# A nanobody against the reductase component of p-hydroxyphenylacetate 3-hydroxylase

The surface this nanobody covers combines an arginine-bearing helix, two tyrosines on strands, a polar loop, and another helix running into a proline-rich loop. It belongs to the reductase component of p-hydroxyphenylacetate 3-hydroxylase from Burkholderiaceae.

Target sequence: MMLFEEASVNATFDASHFRHALGRFATGVTIVTTTTPDGTPIGLTANSFNSVSLSPPLVLWSINKRSRSLEVFETSGRFAINVLCADQMPLAARFASPVPDRFEGVQWRSGRGGMPLFDGCVAWFECNLTFKYEGGDHFIFVGEVVDLHHCDRVPLLYAAGAYGVPTPHPDLAIG

Starting nanobody: EVQLVESGGGLVQAGGSLRLSCVASGISFYGTTAAWYRQPPGNERDWVATIYGQVQLYADSVKGRFTVSRDNAKNTLYLQMNSLEPEDTATYYCWDNDYQIWGQGTLVTVSS

Computed backbone of the complex, before any changes:
């Protein structure tokens, strides 16, 4: 085990510098969903999704320890990753916002595993929660993928504090 | 050490305007999802506005009158409130969704 010193004791950067540096790493955008024991859908926007393993098929995302949804995700033991397309930026904003009822007026369906899935995504992963690790002010949730789908749509991206869409690399865009 | 501090509240006559500020310390507003809430006297805290990347969302009761914005250089979230009505009287709170923290609130009173 490696014991790390707190970065703030010897850090040469502050919170703003750290956030700006993190923003240079482009990500997709997801909405991670689960259900309460009585079947009420729960969801939140996240850009911490990443792959972990091909065999077994593992993915991860992280959740703030102060999130009101934490207990539901832990109790459910299941979640779905909804990878958003470019047209779904309003949906991403809604599930990152504390609006009174995130699911009101939103088109969704239950997946084969019972998790809320949004139509029109570029990919869906339904997962069993397999591991939970400490990560400072977040937990890291690792899930084993038990069902998935994907389609050929333009994904929603996040980089440098802004949302966008991919374009072909200029060396590959030969007209 | 980590905190959000609202300011700019006060007494204003109906039809008037105020600009609220929320300054963050110990965290950065860069790229986060941040919001304004308000708590009318004797009522629960209600959502007002959210800024999410380049997208702003508003509660129906404030659309067209309020504008949320962010100045990353000053690490500050703003709420511009125009055409204020007595029903806008409340303590206004700043919220950052990524850090899951609240500010202390600033009181806005709109007199008729």
């Amino acid at each position: 085990m490696m014991l790390f010193e707190e970065a703030s004791v010897n850090a040469t950067f502050d919170a703003s510098h750290f956030r700006h540096a993190l923003g240079r790493f482009a990500t997709g955008v997801t909405i991670v969903t689960t259900t309460t024991p009585d079947g009420t859908p729960i969801g939140l926007t996240a850009n911490s999704f990443n792959s972990v393993s091909l065999s077994p098929p593992l993915v991860l995302w992280s959740i703030n320890k102060r999130s009101r949804s934490l207990e539901v995700f832990e109790t459910s033991g299941r979640f779905a990753i909804n990878v958003l397309c470019a047209d779904q930026m309003p949906l991403a904003a809604r599930f990152a916002s504390p609006v009174p009822d995130r699911f009101e007026g939103v088109q969704w369906r239950s997946g084969r595993g019972g998790m809320p899935l949004f139509d029109g995504c570029v990919a869906w992963f339904e997962c069993n929660l397999t591991f939970k690790y400490e990560g400072g002010d977040h937990f890291i949730f690792v899930g084993e993928v038990v069902d998935l789908h994907h389609c050929d749509r333009v994904p929603l991206l996040y980089a440098a504090g802004a949302y966008g869409v991919p374009t072909p690399h200029p060396d590959l865009a030969i007209g | 050490e980590v905190q959000l501090v609202e300011s700019g509240g006060g007494l204003v006559q109906a039809g008037g305007s105020l600009r609220l500020s929320c300054v963050a310390s110990g965290i950065s507003f860069y790229g986060t999802t941040a919001a304004w809430y308000r708590q009318p006297p004797g009522n629960e805290r209600d959502w007002v506005a959210t800024i999410y990347g380049q997208v702003q969302l508003y509660a129906d009761s404030v659309k067209g009158r309020f504008t949320v914005s962010r100045d990353n250089a000053k690490n500050t979230l703003y709420l511009q409130m125009n055409s204020l009505e007595p029903e806008d009287t409340a303590t206004y709170y700043c919220w950052d969704n990524d850090y899951q923290i609240w500010g202390q609130g600033t009181l806005v009173t709109v007199s008729s």

Numbering is sequential along each chain and follows no antibody scheme. All structures, and all verdicts on whether a change helps binding, are computed rather than measured.

At the start, the binder's CDR1 lies against target Arg19, His20 and Ala160, while CDR2 covers Ala93, Ser97 and Tyr163. CDR3 reaches target Arg19, Asn64 and Arg66, and the framework rests on Pro98 and Val99. Each step alters the best design so far, the incumbent, and is compared with it.

## CDR1 and CDR2 across the helices and strands

Q: Binder Gly31 hydrogen-bonds through its backbone to target Arg19 and Tyr158. What does G31E do?

A: The calculation disfavors it, so the starting design stays. The variant has no reliable modelled placement. A glutamate might seem a natural partner for the arginine, but a backbone this close to the target may leave little room for a side chain.

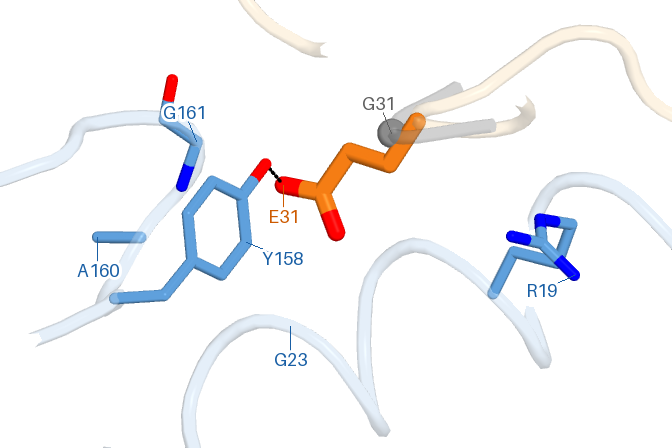
G31E is shown with the old residue in gray, the new in orange, and target Arg19, Gly23, Tyr158, Ala160 and Gly161 in blue. Dashes in these pictures mark polar contacts in a single prediction; the text goes by what most predictions agree on, which may be fewer bonds.

Q: Binder Tyr30 lies against target Arg19, His20 and Ala160, hydrogen-bonding to the Ala160 backbone. Binder Tyr52 contacts Thr45, Ala92, Ala93, Ala96 and Tyr163. How does Y30F/Y52L fare?

A: The pair is favored and becomes the incumbent. Phe30 gives up the bond to Ala160 but keeps the packing and adds Gly161, suggesting that the ring matters more than the hydroxyl. Leu52 settles against target Tyr158 and Tyr163, and binder Trp47 reaches Pro100. Neither change can be credited alone.

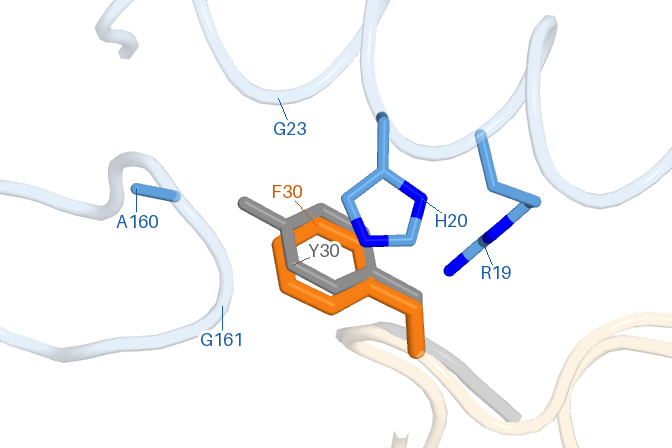
Y30F is shown among target Arg19, His20, Gly23, Ala160 and Gly161.

Q: Binder Phe29 has no lasting target contact, and Thr33 rests on target Ala96. What comes of F29L/T33A?

A: The calculation favors this step, and both changes carry forward. Leu29 also stays off the target, and Ala33 still meets Ala96. The contacts do not explain the gain.

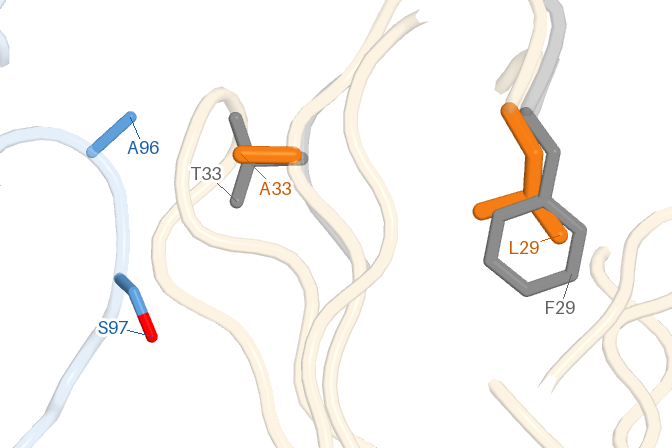
F29L/T33A appears with target Ala96 and Ser97.

Q: Binder Thr50 touches and hydrogen-bonds to target Ser97, while Trp95 leans on target Pro98. What happens with T50L/W95D?

A: It is disfavored and dropped. The nanobody sits differently, with Leu50 only grazing Ala93 and Ser97, and Asp95 making no consistent contact. Losing the hydroxyl, the ring against the proline, or both could account for this.

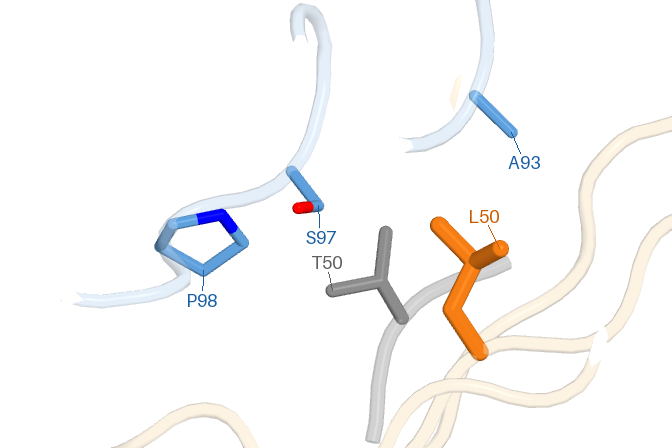
T50L is drawn beside target Ala93, Ser97 and Pro98.

Q: With binder Ala33 against target Ala96 and Thr50 bonded to target Ser97, how is A33D/T50V judged?

A: The calculation strongly disfavors it. Asp33 hardly reaches Ala96, and Val50 loses Ser97. Other binder residues gain contacts with Arg19 and Ala93 but lose some with Pro98, Pro100 and Tyr158. Valine has threonine's shape without its hydroxyl, and aspartate brings charge to a nonpolar spot, so either may be costly.

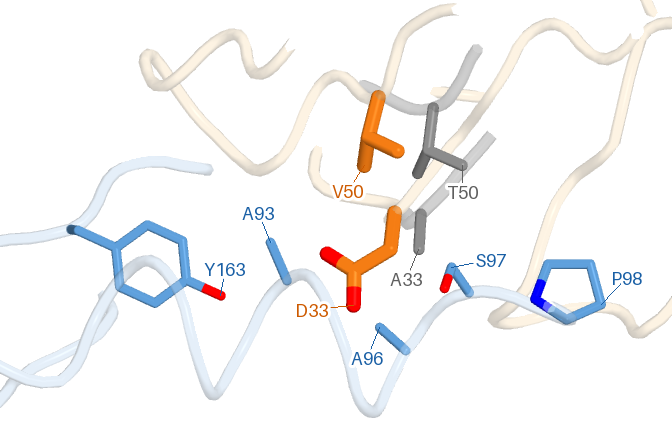
A33D/T50V is shown with target Ala93, Ala96, Ser97, Pro98 and Tyr163.

## Around target Arg19 and the polar loop

Q: Binder Phe30 covers target Arg19, His20, Ala160 and Gly161, and Asn97 hydrogen-bonds to the backbone of target Ala96. What is the effect of F30S/N97F?

A: This step is strongly disfavored, and the model cannot place the variant with confidence. Serine is probably too small to replace the ring, and a phenylalanine side chain cannot supply asparagine's hydrogen bond.

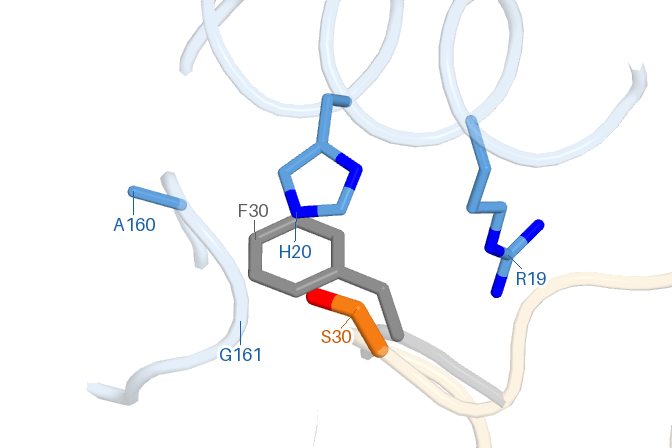
F30S, overlaid on the incumbent's pose, is shown with target Arg19, His20, Ala160 and Gly161.

Q: Binder Ser28 touches target Ser16 and Arg19, and Gln100 lies along target Asn64 and Arg66. Where does S28Y/Q100H lead?

A: To a design the calculation strongly disfavors. His100 keeps both neighbors, and binder Arg70 and Tyr99 gain contacts. Tyr28, however, now lies on Arg19 and His20, while binder Phe30 loses its packing there and on Ala160. The new ring may displace the existing one, though His100 could share the blame.

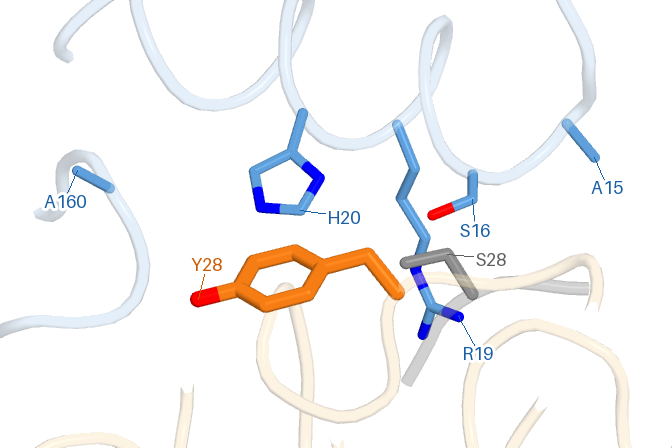
S28Y appears beside target Ala15, Ser16, Arg19, His20 and Ala160.

Q: Binder Gly26 brushes target Ala15. Binder Asp98 forms a salt bridge with Arg19 and a backbone hydrogen bond to Asn64. What about G26E/D98V?

A: Strongly disfavored, it yields no dependable arrangement of the complex. Removing the charged partner of Arg19 is a plausible cause, although the effect of Glu26 cannot be separated out.

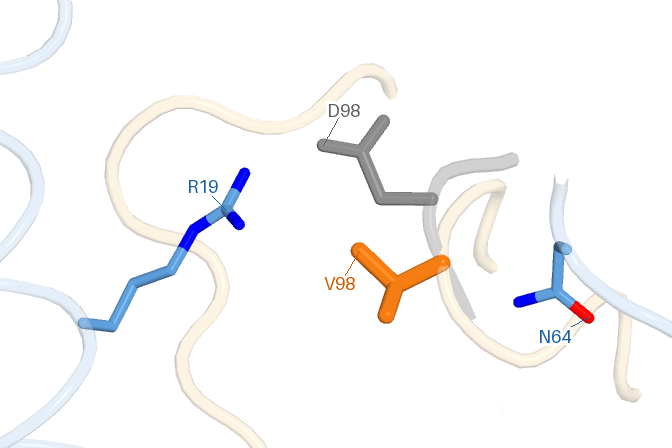
D98V is superimposed on the incumbent's pose near target Arg19 and Asn64.

Q: Binder Ile27 makes only glancing contact with target Ala15. How does I27F compare?

A: The calculation disfavors it. Phe27 engages Ala15 just as lightly, while binder Leu52 gains Ala93 and Trp47 loses Pro100. These small shifts offer no clear explanation.

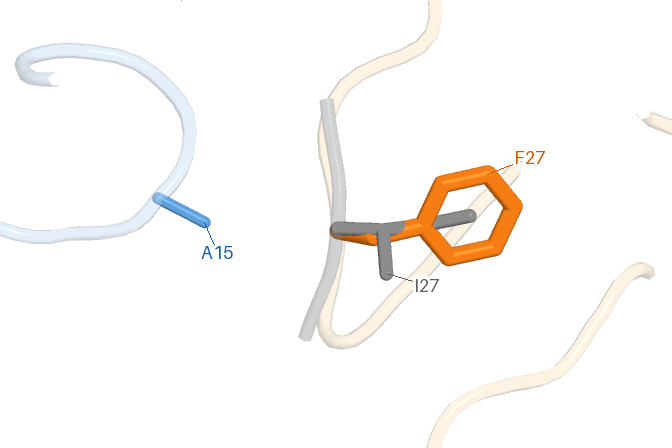
I27F is shown next to target Ala15.

Q: Binder Phe30 spans target Arg19, His20, Ala160 and Gly161. Binder Gln54 contacts Ala162 and Tyr163 and bonds to the latter's backbone. What does F30H/Q54N bring?

A: It is strongly disfavored by the calculation. His30 stays on Ala160 and Gly161 and bonds to the Ala160 backbone, but leaves Arg19 and His20. Asn54 only skims Met89, Gly161 and Tyr163. The smaller, polar ring may bridge the site poorly, and the shorter amide may fall short of its partner.

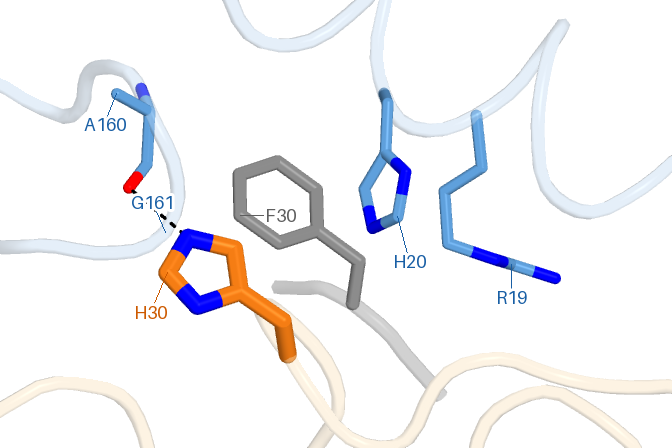
F30H is drawn with target Arg19, His20, Ala160 and Gly161.

Q: Binder Gln100 sits against target Asn64 and Arg66. What does Q100W do by itself?

A: The calculation strongly disfavors the change, and the nanobody's position becomes uncertain. Together with the earlier histidine variant, this suggests that the polar loop accommodates a flexible side chain more readily than a rigid ring.

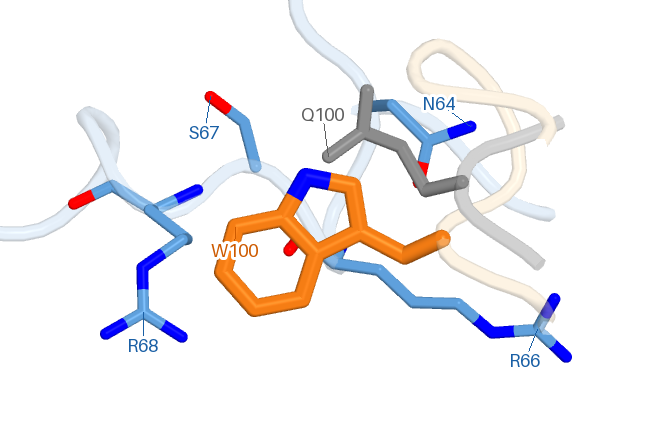
Q100W, placed on the incumbent's pose, appears with target Asn64, Arg66, Ser67 and Arg68.

## Target Ala96, Ser97 and the paired tyrosines

Q: Binder Thr50 bonds to target Ser97, and the backbone of binder Tyr99 bonds to Arg66. How does T50N/Y99W turn out?

A: The pair is strongly disfavored, with no trustworthy pose to inspect. Asparagine is polar but may not reproduce threonine's hydrogen-bond geometry, and the bulkier tryptophan could disturb CDR3.

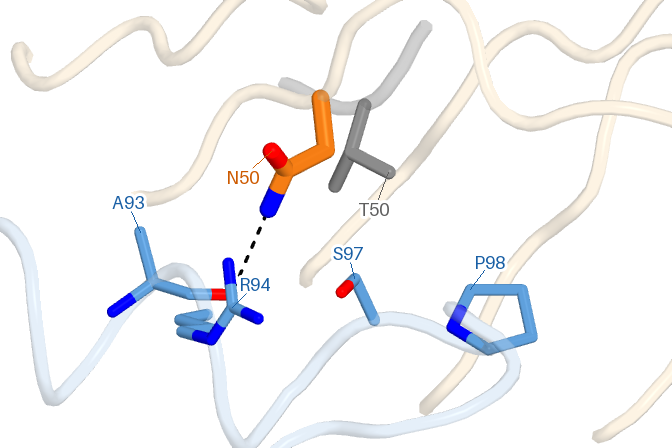
T50N is shown near target Ala93, Arg94, Ser97 and Pro98.

Q: Binder Asn97 bonds to the backbone of target Ala96, and Ile101 just reaches target Arg66. What follows from N97F/I101Y?

A: The calculation strongly disfavors it. The nanobody shifts to another pose, where Phe97 only brushes Ala96 and Tyr101 has no stable contact. Both steps containing N97F fare badly, which points to the lost hydrogen bond, though neither isolates it.

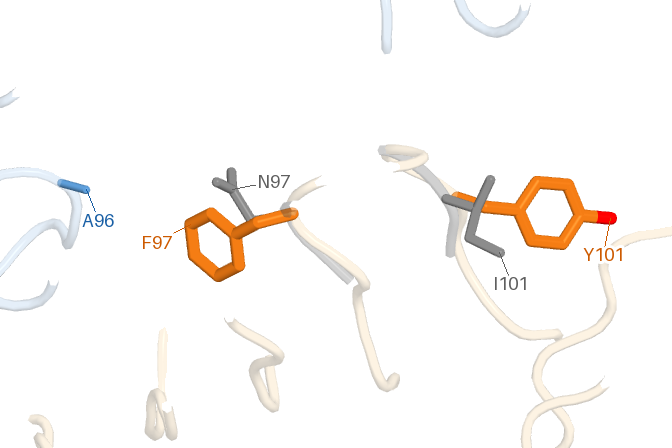
N97F/I101Y is shown with target Ala96, the old binder overlaid on the new pose.

Q: Binder Leu52 rests against target Tyr158 and Tyr163. What is the verdict on L52H?

A: It is favored by the calculation and becomes the incumbent. His52 keeps both packing contacts and hydrogen-bonds to both tyrosines. Its compact ring has two nitrogens able to pair with their hydroxyls, which probably explains the advantage over leucine.

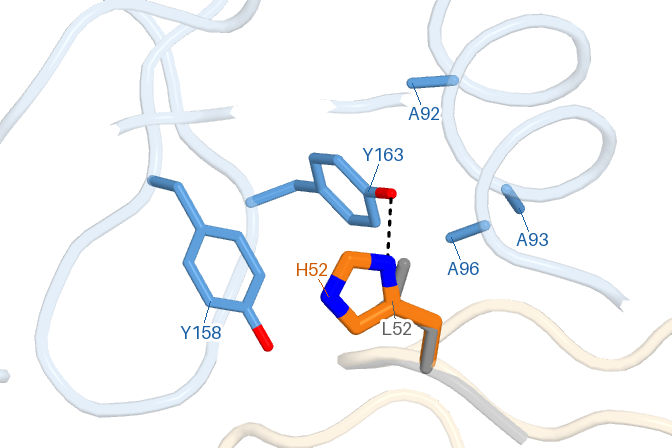
L52H appears among target Ala92, Ala93, Ala96, Tyr158 and Tyr163.

Q: Binder His52 touches and hydrogen-bonds to target Tyr158 and Tyr163. How does H52N fare?

A: The calculation disfavors it, so histidine stays. Asn52 contacts Ala93 and Tyr163 and still bonds to Tyr163, but loses Tyr158. Polarity alone seems insufficient, and reaching both tyrosines appears to count.

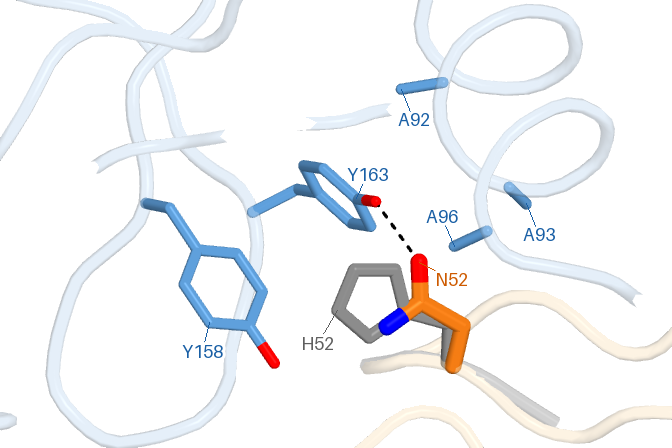
H52N is drawn with target Ala92, Ala93, Ala96, Tyr158 and Tyr163.

## The whole interface

The best design carries F29L/Y30F/T33A/Y52H. The calculation strongly favors it over the start, and its interface is predicted with moderate confidence.

Final sequence: EVQLVESGGGLVQAGGSLRLSCVASGISLFGTAAAWYRQPPGNERDWVATIHGQVQLYADSVKGRFTVSRDNAKNTLYLQMNSLEPEDTATYYCWDNDYQIWGQGTLVTVSS

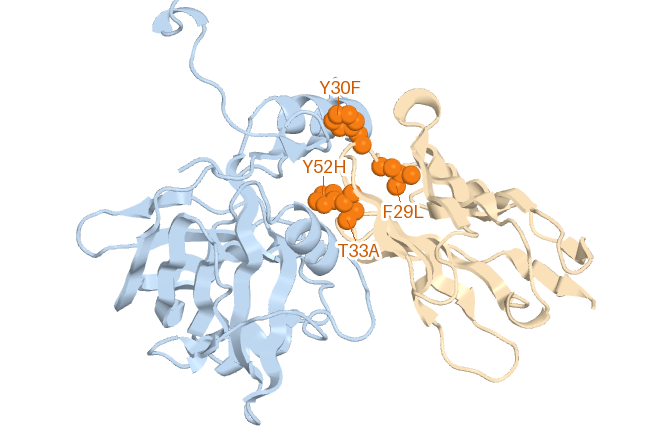
The final complex shows the target in pale blue and the binder in pale orange, with side chains that differ from the start as orange spheres.

The predictions favor a histidine at binder position 52 that engages both target Tyr158 and Tyr163. Single changes also support keeping binder Gly31, whose backbone bonds to Tyr158, the flexible Gln100 along the polar loop, and Ile27 over phenylalanine.

On the less direct evidence of paired changes, the predictions favor a phenyl ring at binder position 30, spanning target Arg19, His20, Ala160 and Gly161. They also favor keeping short polar partners: binder Thr50 for target Ser97, Asn97 for the Ala96 backbone, and Asp98 for Arg19. A small, uncharged residue at binder position 33 suits Ala96, while the aromatic Tyr37, Trp47 and Trp95 gather around target Pro98, though the first two are never varied.

For predicted binding, the things to avoid are acidic side chains at binder positions 31, 33 and 95, new rings at 27, 28, 97 and 100, and nonpolar replacements for the polar partners at 50, 97 and 98.